Target, single-stranded DNA-binding protein: MKYIVSRIERVKKEGKAKETGNPYSLDFTNITVLVPVSDTDQYGSKETTYQYGSADNFAKLDALRGKLPCEVEMDLGIEMDKYGNPKTVFTDVKLPQAIKA

Starting design, an 80-residue minibinder: SLIKLLKKEGFSLFARAIDKKGNPYLVWISDKGKSVALVREEDGEAHTQYSIRSEKPLTFKDVREIYYENFDITLIPLNN

Here is the predicted structure of the unmutated complex.
């Protein structure tokens, strides 16, 4: 499915909750897309953010650096990580580079 | 669906949340309390964002702090 991608960000952080000292981690890549809106009270676009795997996936999108916003072909799916957590994620990202050559 | 899969894997509804733009979320936690995910429903489609992982069970106060300090997301208890 084709999406207009407006932002790609990586979050990789480890921290501790202040009151309990409990450790936590944030480790993901986010892809933000523009979604058309058209109803009685609004029109234009809104941003919707989907996770694309871990922060390690950020490097896979480096070909898009400096080219956003642009159209990218991607598929949504549901994945289970190694800890058993389900996530709705982008699963296939097809970069448009082959078309230019 | 994502919600059916979350329930099958032992996740339970933990809280609601609202981001700084006013977008609403449902917050799900694993049965051991070590994994937390925000779920946004939009146009009948559910997707997860802002996953938290921990080696220790997370409390409501932990999750509230983590989401507020890192993403400006306000956690809201389910029941009064």
């Amino acid at each position: 499915m084709k999406y207009i991608v407006s932002r790609i960000e990586r979050v990789k952080k480890e921290g501790k909750a202040k009151e309990t000292g409990n450790p936590y981690s944030l480790d993901f890549t986010n892809i933000t897309v523009l979604v058309p809106v058209s109803d009685t009270d609004q029109y234009g676009s809104k941003e919707t953010t989907y996770q694309y795997g871990s922060a390690d996936n950020f490097a896979k999108l480096d070909a898009l650096r400096g080219k956003l916003p642009c159209e990218v072909e991607m598929d949504l799916g549901i994945e289970m990580d190694k800890y058993g957590n389900p996530k709705t994620v982008f699963t296939d990202v097809k970069l448009p580079q082959a078309i230019k050559a | 669906s994502l919600i059916k899969l979350l329930k099958k894997e032992g996740f339970s509804l933990f809280a609601r949340a609202i981001d700084k733009k006013g977008n609403p979320y449902l917050v799900w936690i694993s049965d051991k309390g070590k994994s937390v995910a925000l779920v946004r429903e939009e146009d009948g489609e559910a997707h997860t964002q802002y996953s938290i992982r921990s080696e220790k069970p997370l409390t409501f106060k932990d999750v509230r702090e983590i989401y507020y300090e890192n993403f400006d997301i306000t956690l809201i208890p389910l029941n009064n």

The site lies mostly on the target's β-strands. The binder's first helix rests on target Ile78, Met80 and Pro86, its fourth strand runs past target Thr88, Thr49, Phe28 and Ser25, and its second helix meets the stretch from Lys13 to Phe28. Every structure and outcome here is a computer prediction, untested by experiment. Each design makes substitutions in the parent, the best binder so far, and is compared with it.

## Design 1

Q: Binder Phe11 lies against target Asn85 and Pro86. What does Phe11 to His do?

A: It is predicted to impair binding. His11 hydrogen-bonds to Asn85 but leaves Pro86. The new bond may not repay the cost of putting a smaller, polar ring where a hydrophobic one was.

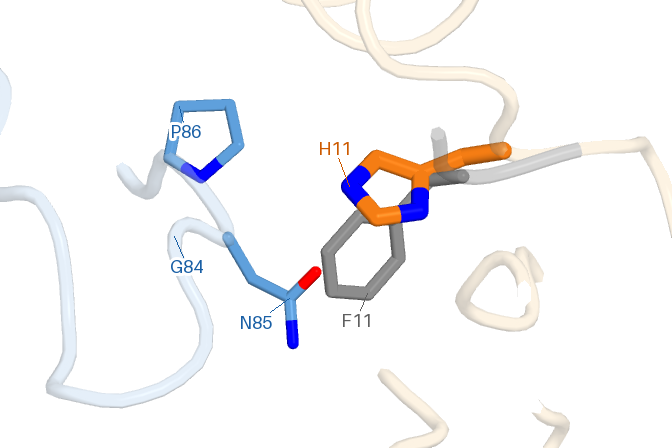
Binder Phe11 to His beside target Asn85 and Pro86, with the old side chain gray, the new one orange and target residues blue. Dashes in these pictures mark polar contacts in a single prediction; only those that persist from model to model count as bonds in the text.

## Design 2

Q: Binder Leu5 touches target Ile78, Met80 and Pro86, while Gln49 contacts target Thr49 and bonds to its backbone. How do Leu5 to Asn and Gln49 to Val fare?

A: Predicted affinity increases, and this becomes the parent. Asn5 keeps only Pro86. Val49 still touches Thr49, and its backbone now hydrogen-bonds to target Asn30 and Gln51. Valine favors β-structure and may settle the strand, though neither substitution is tested alone.

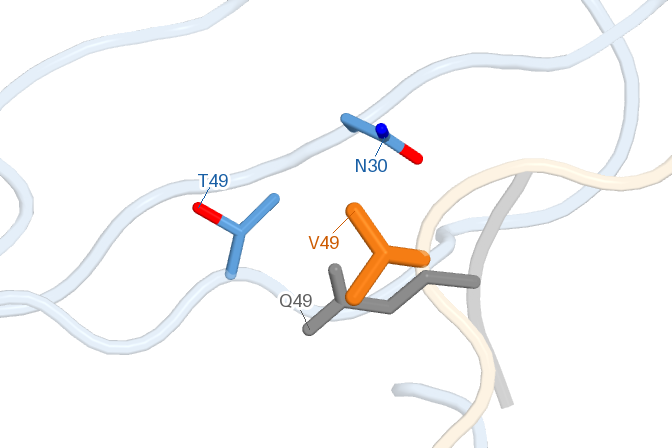
Binder Gln49 to Val, with target Asn30 and Thr49.

## Design 3

Q: Binder Tyr50 rests on target Phe28. Asp62 touches target Ala17 and hydrogen-bonds to Thr20 and Asn22. What follows from Tyr50 to His with Asp62 to Ser?

A: The design ranks far worse. His50 keeps Phe28, but Ser62 merely touches Thr20 and Asn22, and the backbone bonds of binder Val49 disappear. Losing the carboxylate's hydrogen bonds is a plausible cause, although His50 may share the blame.

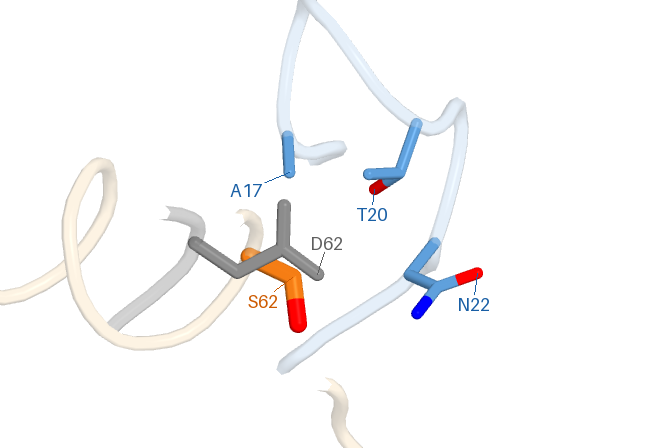
Binder Asp62 to Ser, with target Ala17, Thr20 and Asn22.

## Design 4

Q: Binder Leu58, in a loop, only grazes target Asn22 and Pro23. What about Leu58 to Tyr?

A: Predicted binding is much weaker. Tyr58 just brushes target Tyr24, while binder Val49 loses target Asn30 and Thr49. The larger ring may shift the neighboring strand, but its own contacts explain little.

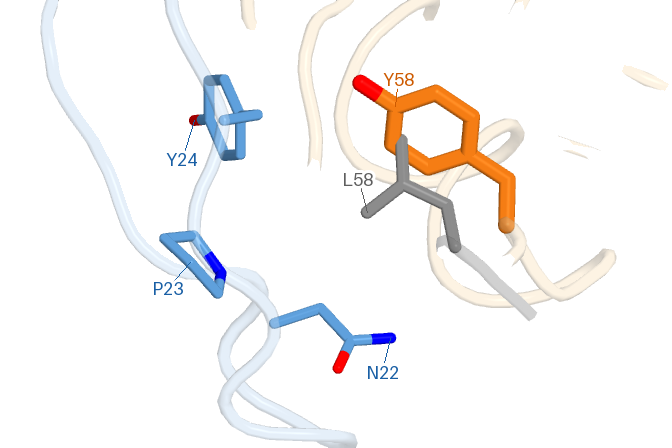
Binder Leu58 to Tyr, with target Asn22, Pro23 and Tyr24.

## Design 5

Q: Binder Tyr50 sits against target Phe28. What is the effect of Tyr50 to Arg?

A: It is predicted to be helpful and is carried forward. Arg50 keeps Phe28 and adds a hydrogen bond to target Asn30. Arginine probably suits the spot because it can lie along an aromatic ring while reaching a polar partner beyond.

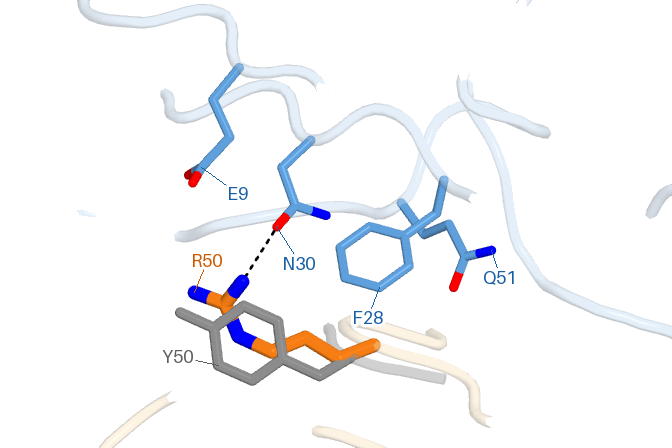
Binder Tyr50 to Arg, with target Glu9, Phe28, Asn30 and Gln51.

## Design 6

Q: Binder Asn5 touches target Pro86. Glu65 contacts target Ala17 and Lys18, bonding to the latter's backbone. How do Asn5 to Gln and Glu65 to Ile compare?

A: Predicted affinity decreases. Gln5 stays on Pro86. Ile65 touches Ala17, Lys18 and Glu19 but cannot make the side-chain hydrogen bond. A hydrophobic group may suit this charged loop poorly, though the two effects cannot be separated.

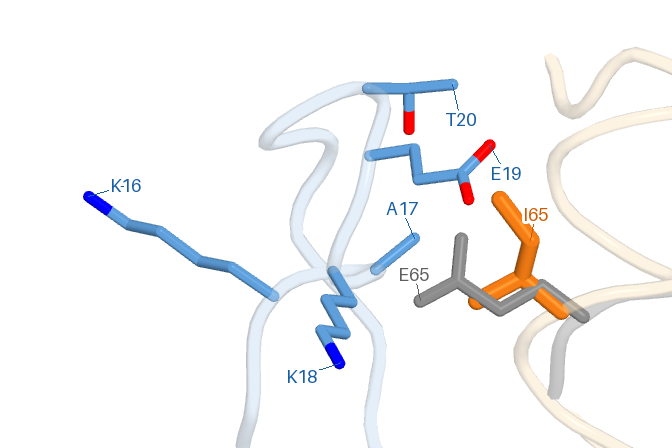
Binder Glu65 to Ile, with target Ala17, Lys18 and Glu19.

## Design 7

Q: Binder Phe11 touches target Asn85, and Glu42 forms a salt bridge with target Lys46. What happens with Phe11 to Lys and Glu42 to Gln?

A: The pair ranks worse. Lys11 still meets Asn85, but neutral Gln42 scarcely reaches Lys46, and the binder's first helix loses some packing. Either the missing ring or the missing charge pair could be responsible.

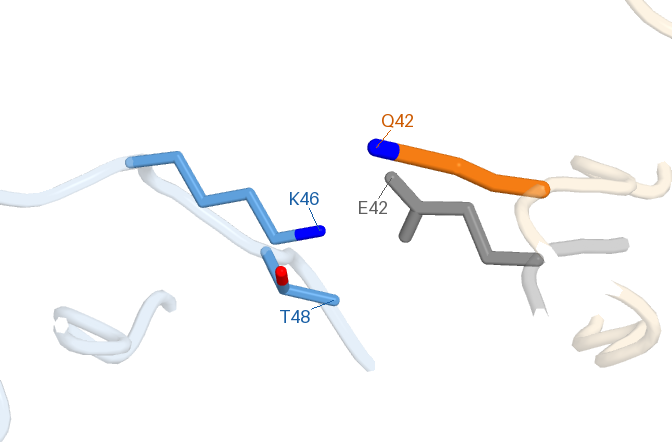
Binder Glu42 to Gln, with target Lys46 and Thr48.

## Design 8

Q: Binder His47 bonds to the backbone of target Thr49 and touches target Tyr50 and Thr88. Ser51 hydrogen-bonds to target Gln51. What do His47 to Phe and Ser51 to Asn do?

A: Together they are predicted to impair binding greatly. Phe47 keeps the packing and adds target Thr48, but its ring cannot make histidine's bond. Asn51 makes only glancing contacts, and binder Thr48 and Val49 lose backbone bonds. The strand probably relies on this polar network.

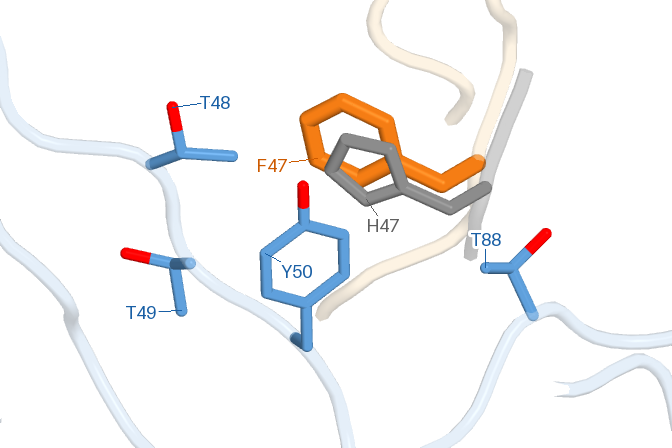
Binder His47 to Phe, with target Thr48, Thr49, Tyr50 and Thr88.

## Design 9

Q: Binder Asn5 touches target Pro86, Pro24 has no lasting target contact, and Pro57 skims target Asn22. How do Asn5 to Ile, Pro24 to Ser and Pro57 to Lys fare?

A: Predicted binding is stronger, making this the parent. Ile5 contacts both Ile78 and Pro86, the Lys57 backbone bonds to Asn22, and Ser24 remains clear of the target. Binder Arg50 also gains a salt bridge with target Glu9. Better hydrophobic cover and a less constrained loop may both contribute, but no substitution is isolated.

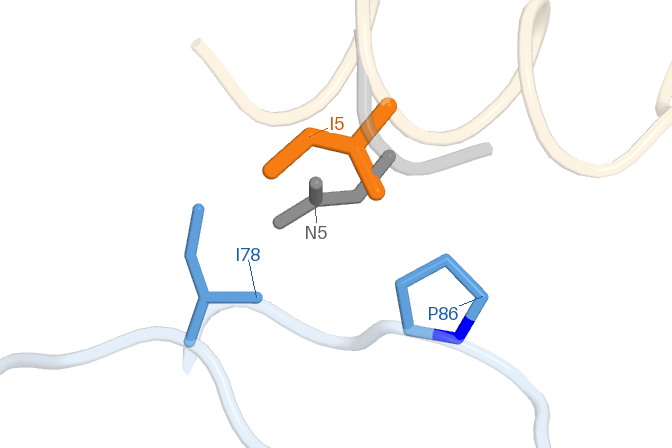
Binder Asn5 to Ile, with target Ile78 and Pro86.

## Design 10

Q: Binder Phe11 meets target Asn85, whereas Trp28 makes no consistent target contact. What comes of Phe11 to His with Trp28 to Phe?

A: Predicted affinity decreases sharply. His11 again bonds to Asn85, and Phe28 of the binder stays off the interface. Binder Leu2 loses target Lys87 and Thr88, and Ile5 loses target Ile78. Shrinking the tryptophan may disturb the binder's own packing, adding to the cost seen for His11.

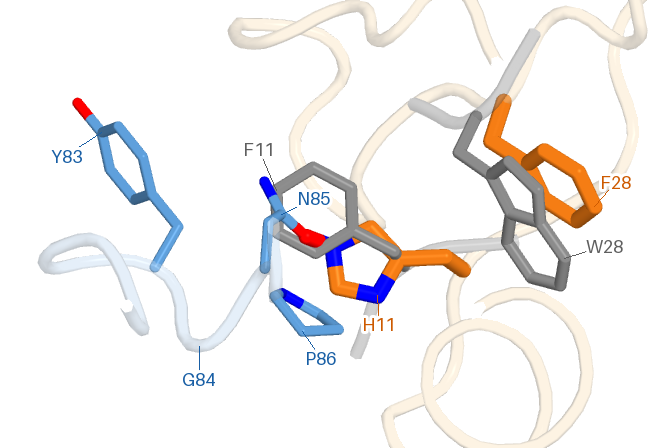
Binder Phe11 to His, from the design also carrying Trp28 to Phe, with target Asn85 and Pro86.

## Design 11

Q: Binder Phe11 touches target Asn85, and the Ala46 backbone bonds to target Thr88. What about Phe11 to His with Ala46 to Pro?

A: This ranks much worse. His11 bonds to Asn85 and Pro46 keeps the Thr88 bond, so these contacts do not explain the drop. Proline may strain the strand, and binder Arg53 now sits near the like charge of target Lys87.

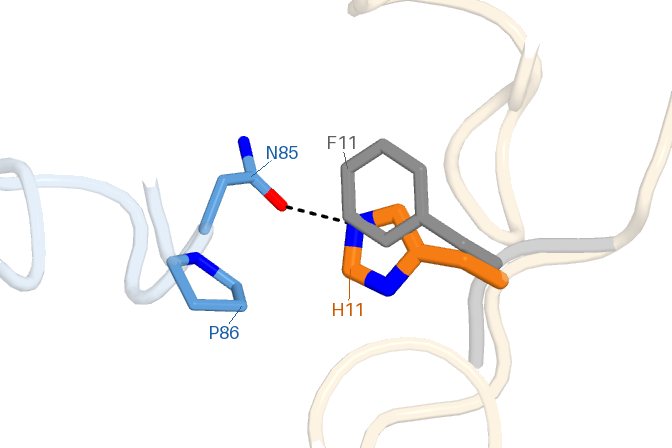
Binder Phe11 to His, with target Asn85 and Pro86.

## Design 12

Q: Binder Phe71 lies on target Val11, Leu26 and Phe28. What does Phe71 to His do?

A: It is predicted to be very harmful. His71 retains only Phe28. This hydrophobic patch probably needs a large nonpolar ring, and polar histidine covers it poorly.

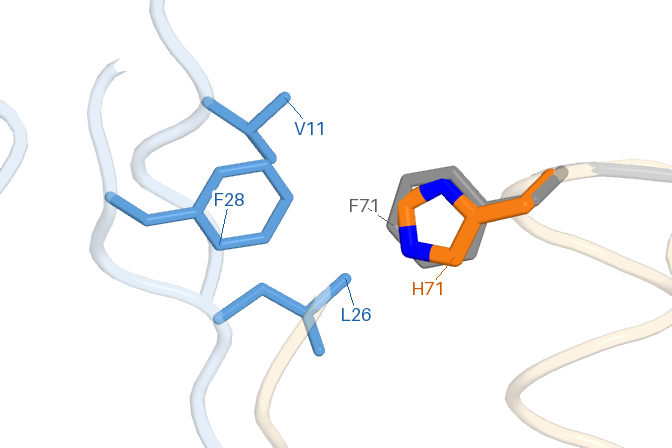
Binder Phe71 to His, with target Val11, Leu26 and Phe28.

## Design 13

Q: Binder Ser54 bonds to the backbone of target Pro23, and Phe71 covers target Val11, Leu26 and Phe28. How do Ser54 to His and Phe71 to Ile fare?

A: The design ranks far worse. The model cannot place it reliably, so its contacts are unknown. Isoleucine may be too small for the patch, or histidine too bulky for the loop.

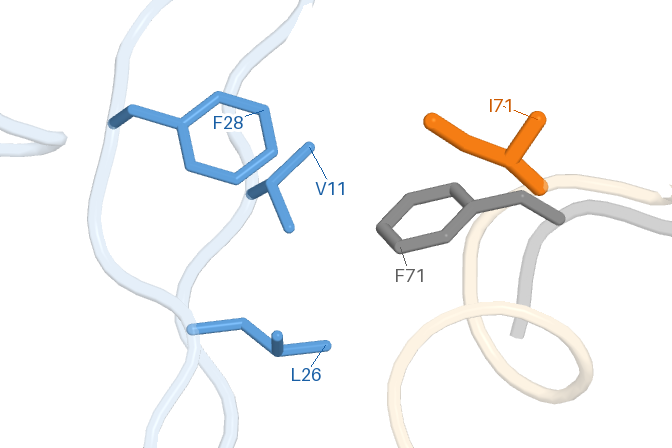
Binder Phe71 to Ile, laid onto the parent's pose, with target Val11, Leu26 and Phe28.

## Design 14

Q: Binder Phe11 touches target Asn85, and Ser35 hydrogen-bonds to it. What follows from Phe11 to Leu and Ser35 to Lys?

A: Predicted binding is weaker. Leu11 keeps Asn85, while Lys35 trades it for a salt bridge with target Asp81 and contact with Tyr83. Binder His47 and Ser51 each lose a hydrogen bond. The new charge pair apparently does not offset the losses, whichever substitution causes them.

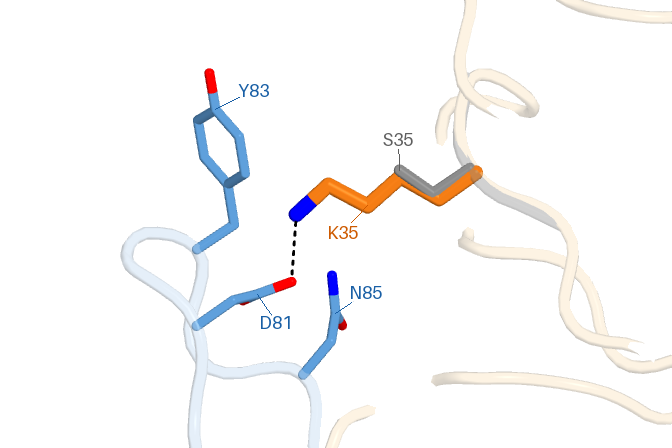
Binder Ser35 to Lys, with target Asp81, Tyr83 and Asn85.

## Design 15

Q: Binder His47 bonds to target Thr49 and touches target Tyr50 and Thr88. Ser51 bonds to target Gln51 and Lys87, and Lys61 pairs with target Glu19. What do His47 to Phe, Ser51 to Gly and Lys61 to Trp do?

A: Predicted affinity decreases greatly. Phe47 adds contact with target Leu76, but Gly51 and Trp61 hardly meet the target. The old side chains' hydrogen bonds and salt bridge are gone, and extra hydrophobic contact seems a poor exchange.

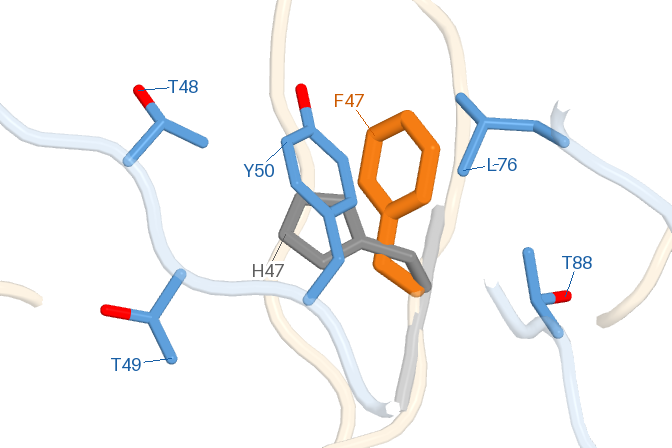
Binder His47 to Phe, with target Thr49, Tyr50, Leu76 and Thr88.

## Design 16

Q: Binder Leu2 contacts target Pro86, Lys87 and Thr88. Glu55 grazes target Pro23, and Lys56 touches Asn22 and Pro23. How do Leu2 to Tyr, Glu55 to Ala and Lys56 to Arg compare?

A: The combination is predicted to impair binding. Ala55 and Arg56 keep the old contacts. Tyr2 gains target Ile78 but leaves Lys87 and Thr88, while binder Ile5 and Glu9 come off Pro86. The bulky ring may displace the helix, though it is not tested alone.

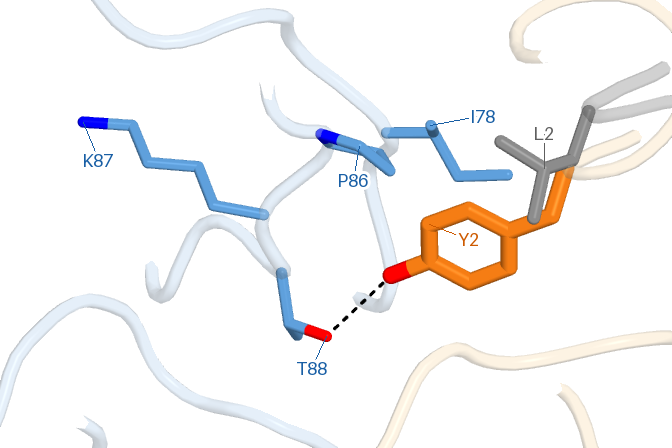
Binder Leu2 to Tyr, with target Ile78, Pro86, Lys87 and Thr88.

## The final design

Design 9 is the best overall, ranking far better than the start with a confidently predicted interface. It carries Leu5 to Ile, Pro24 to Ser, Gln49 to Val, Tyr50 to Arg and Pro57 to Lys.

Final sequence: SLIKILKKEGFSLFARAIDKKGNSYLVWISDKGKSVALVREEDGEAHTVRSIRSEKKLTFKDVREIYYENFDITLIPLNN

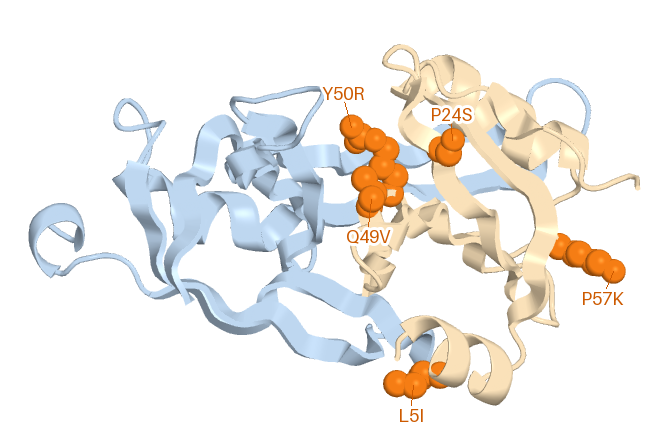
The final complex, with the target pale blue, the binder pale orange and side chains that differ from the start as orange spheres.

## What the target wants

The predictions favor a binder strand hydrogen-bonded along the target, with His47, Val49, Arg50 and Ser51. Arg50 has the clearest support, lying on target Phe28 and reaching Asn30 and Glu9. They also favor Phe71 over target Val11, Leu26 and Phe28, and Phe11 beside target Asn85.

With less certainty, since these positions change only in combination, they favor aliphatic Leu2 and Ile5 around target Pro86, acidic Asp62 and Glu65 at the target's Ala17 to Asn22 stretch, and Glu42 opposite target Lys46.

The predictions argue against histidine at binder position 11 or 71, tyrosine at 58 and, more tentatively, trading hydrogen-bonding side chains at 47, 51 or 65 for nonpolar ones.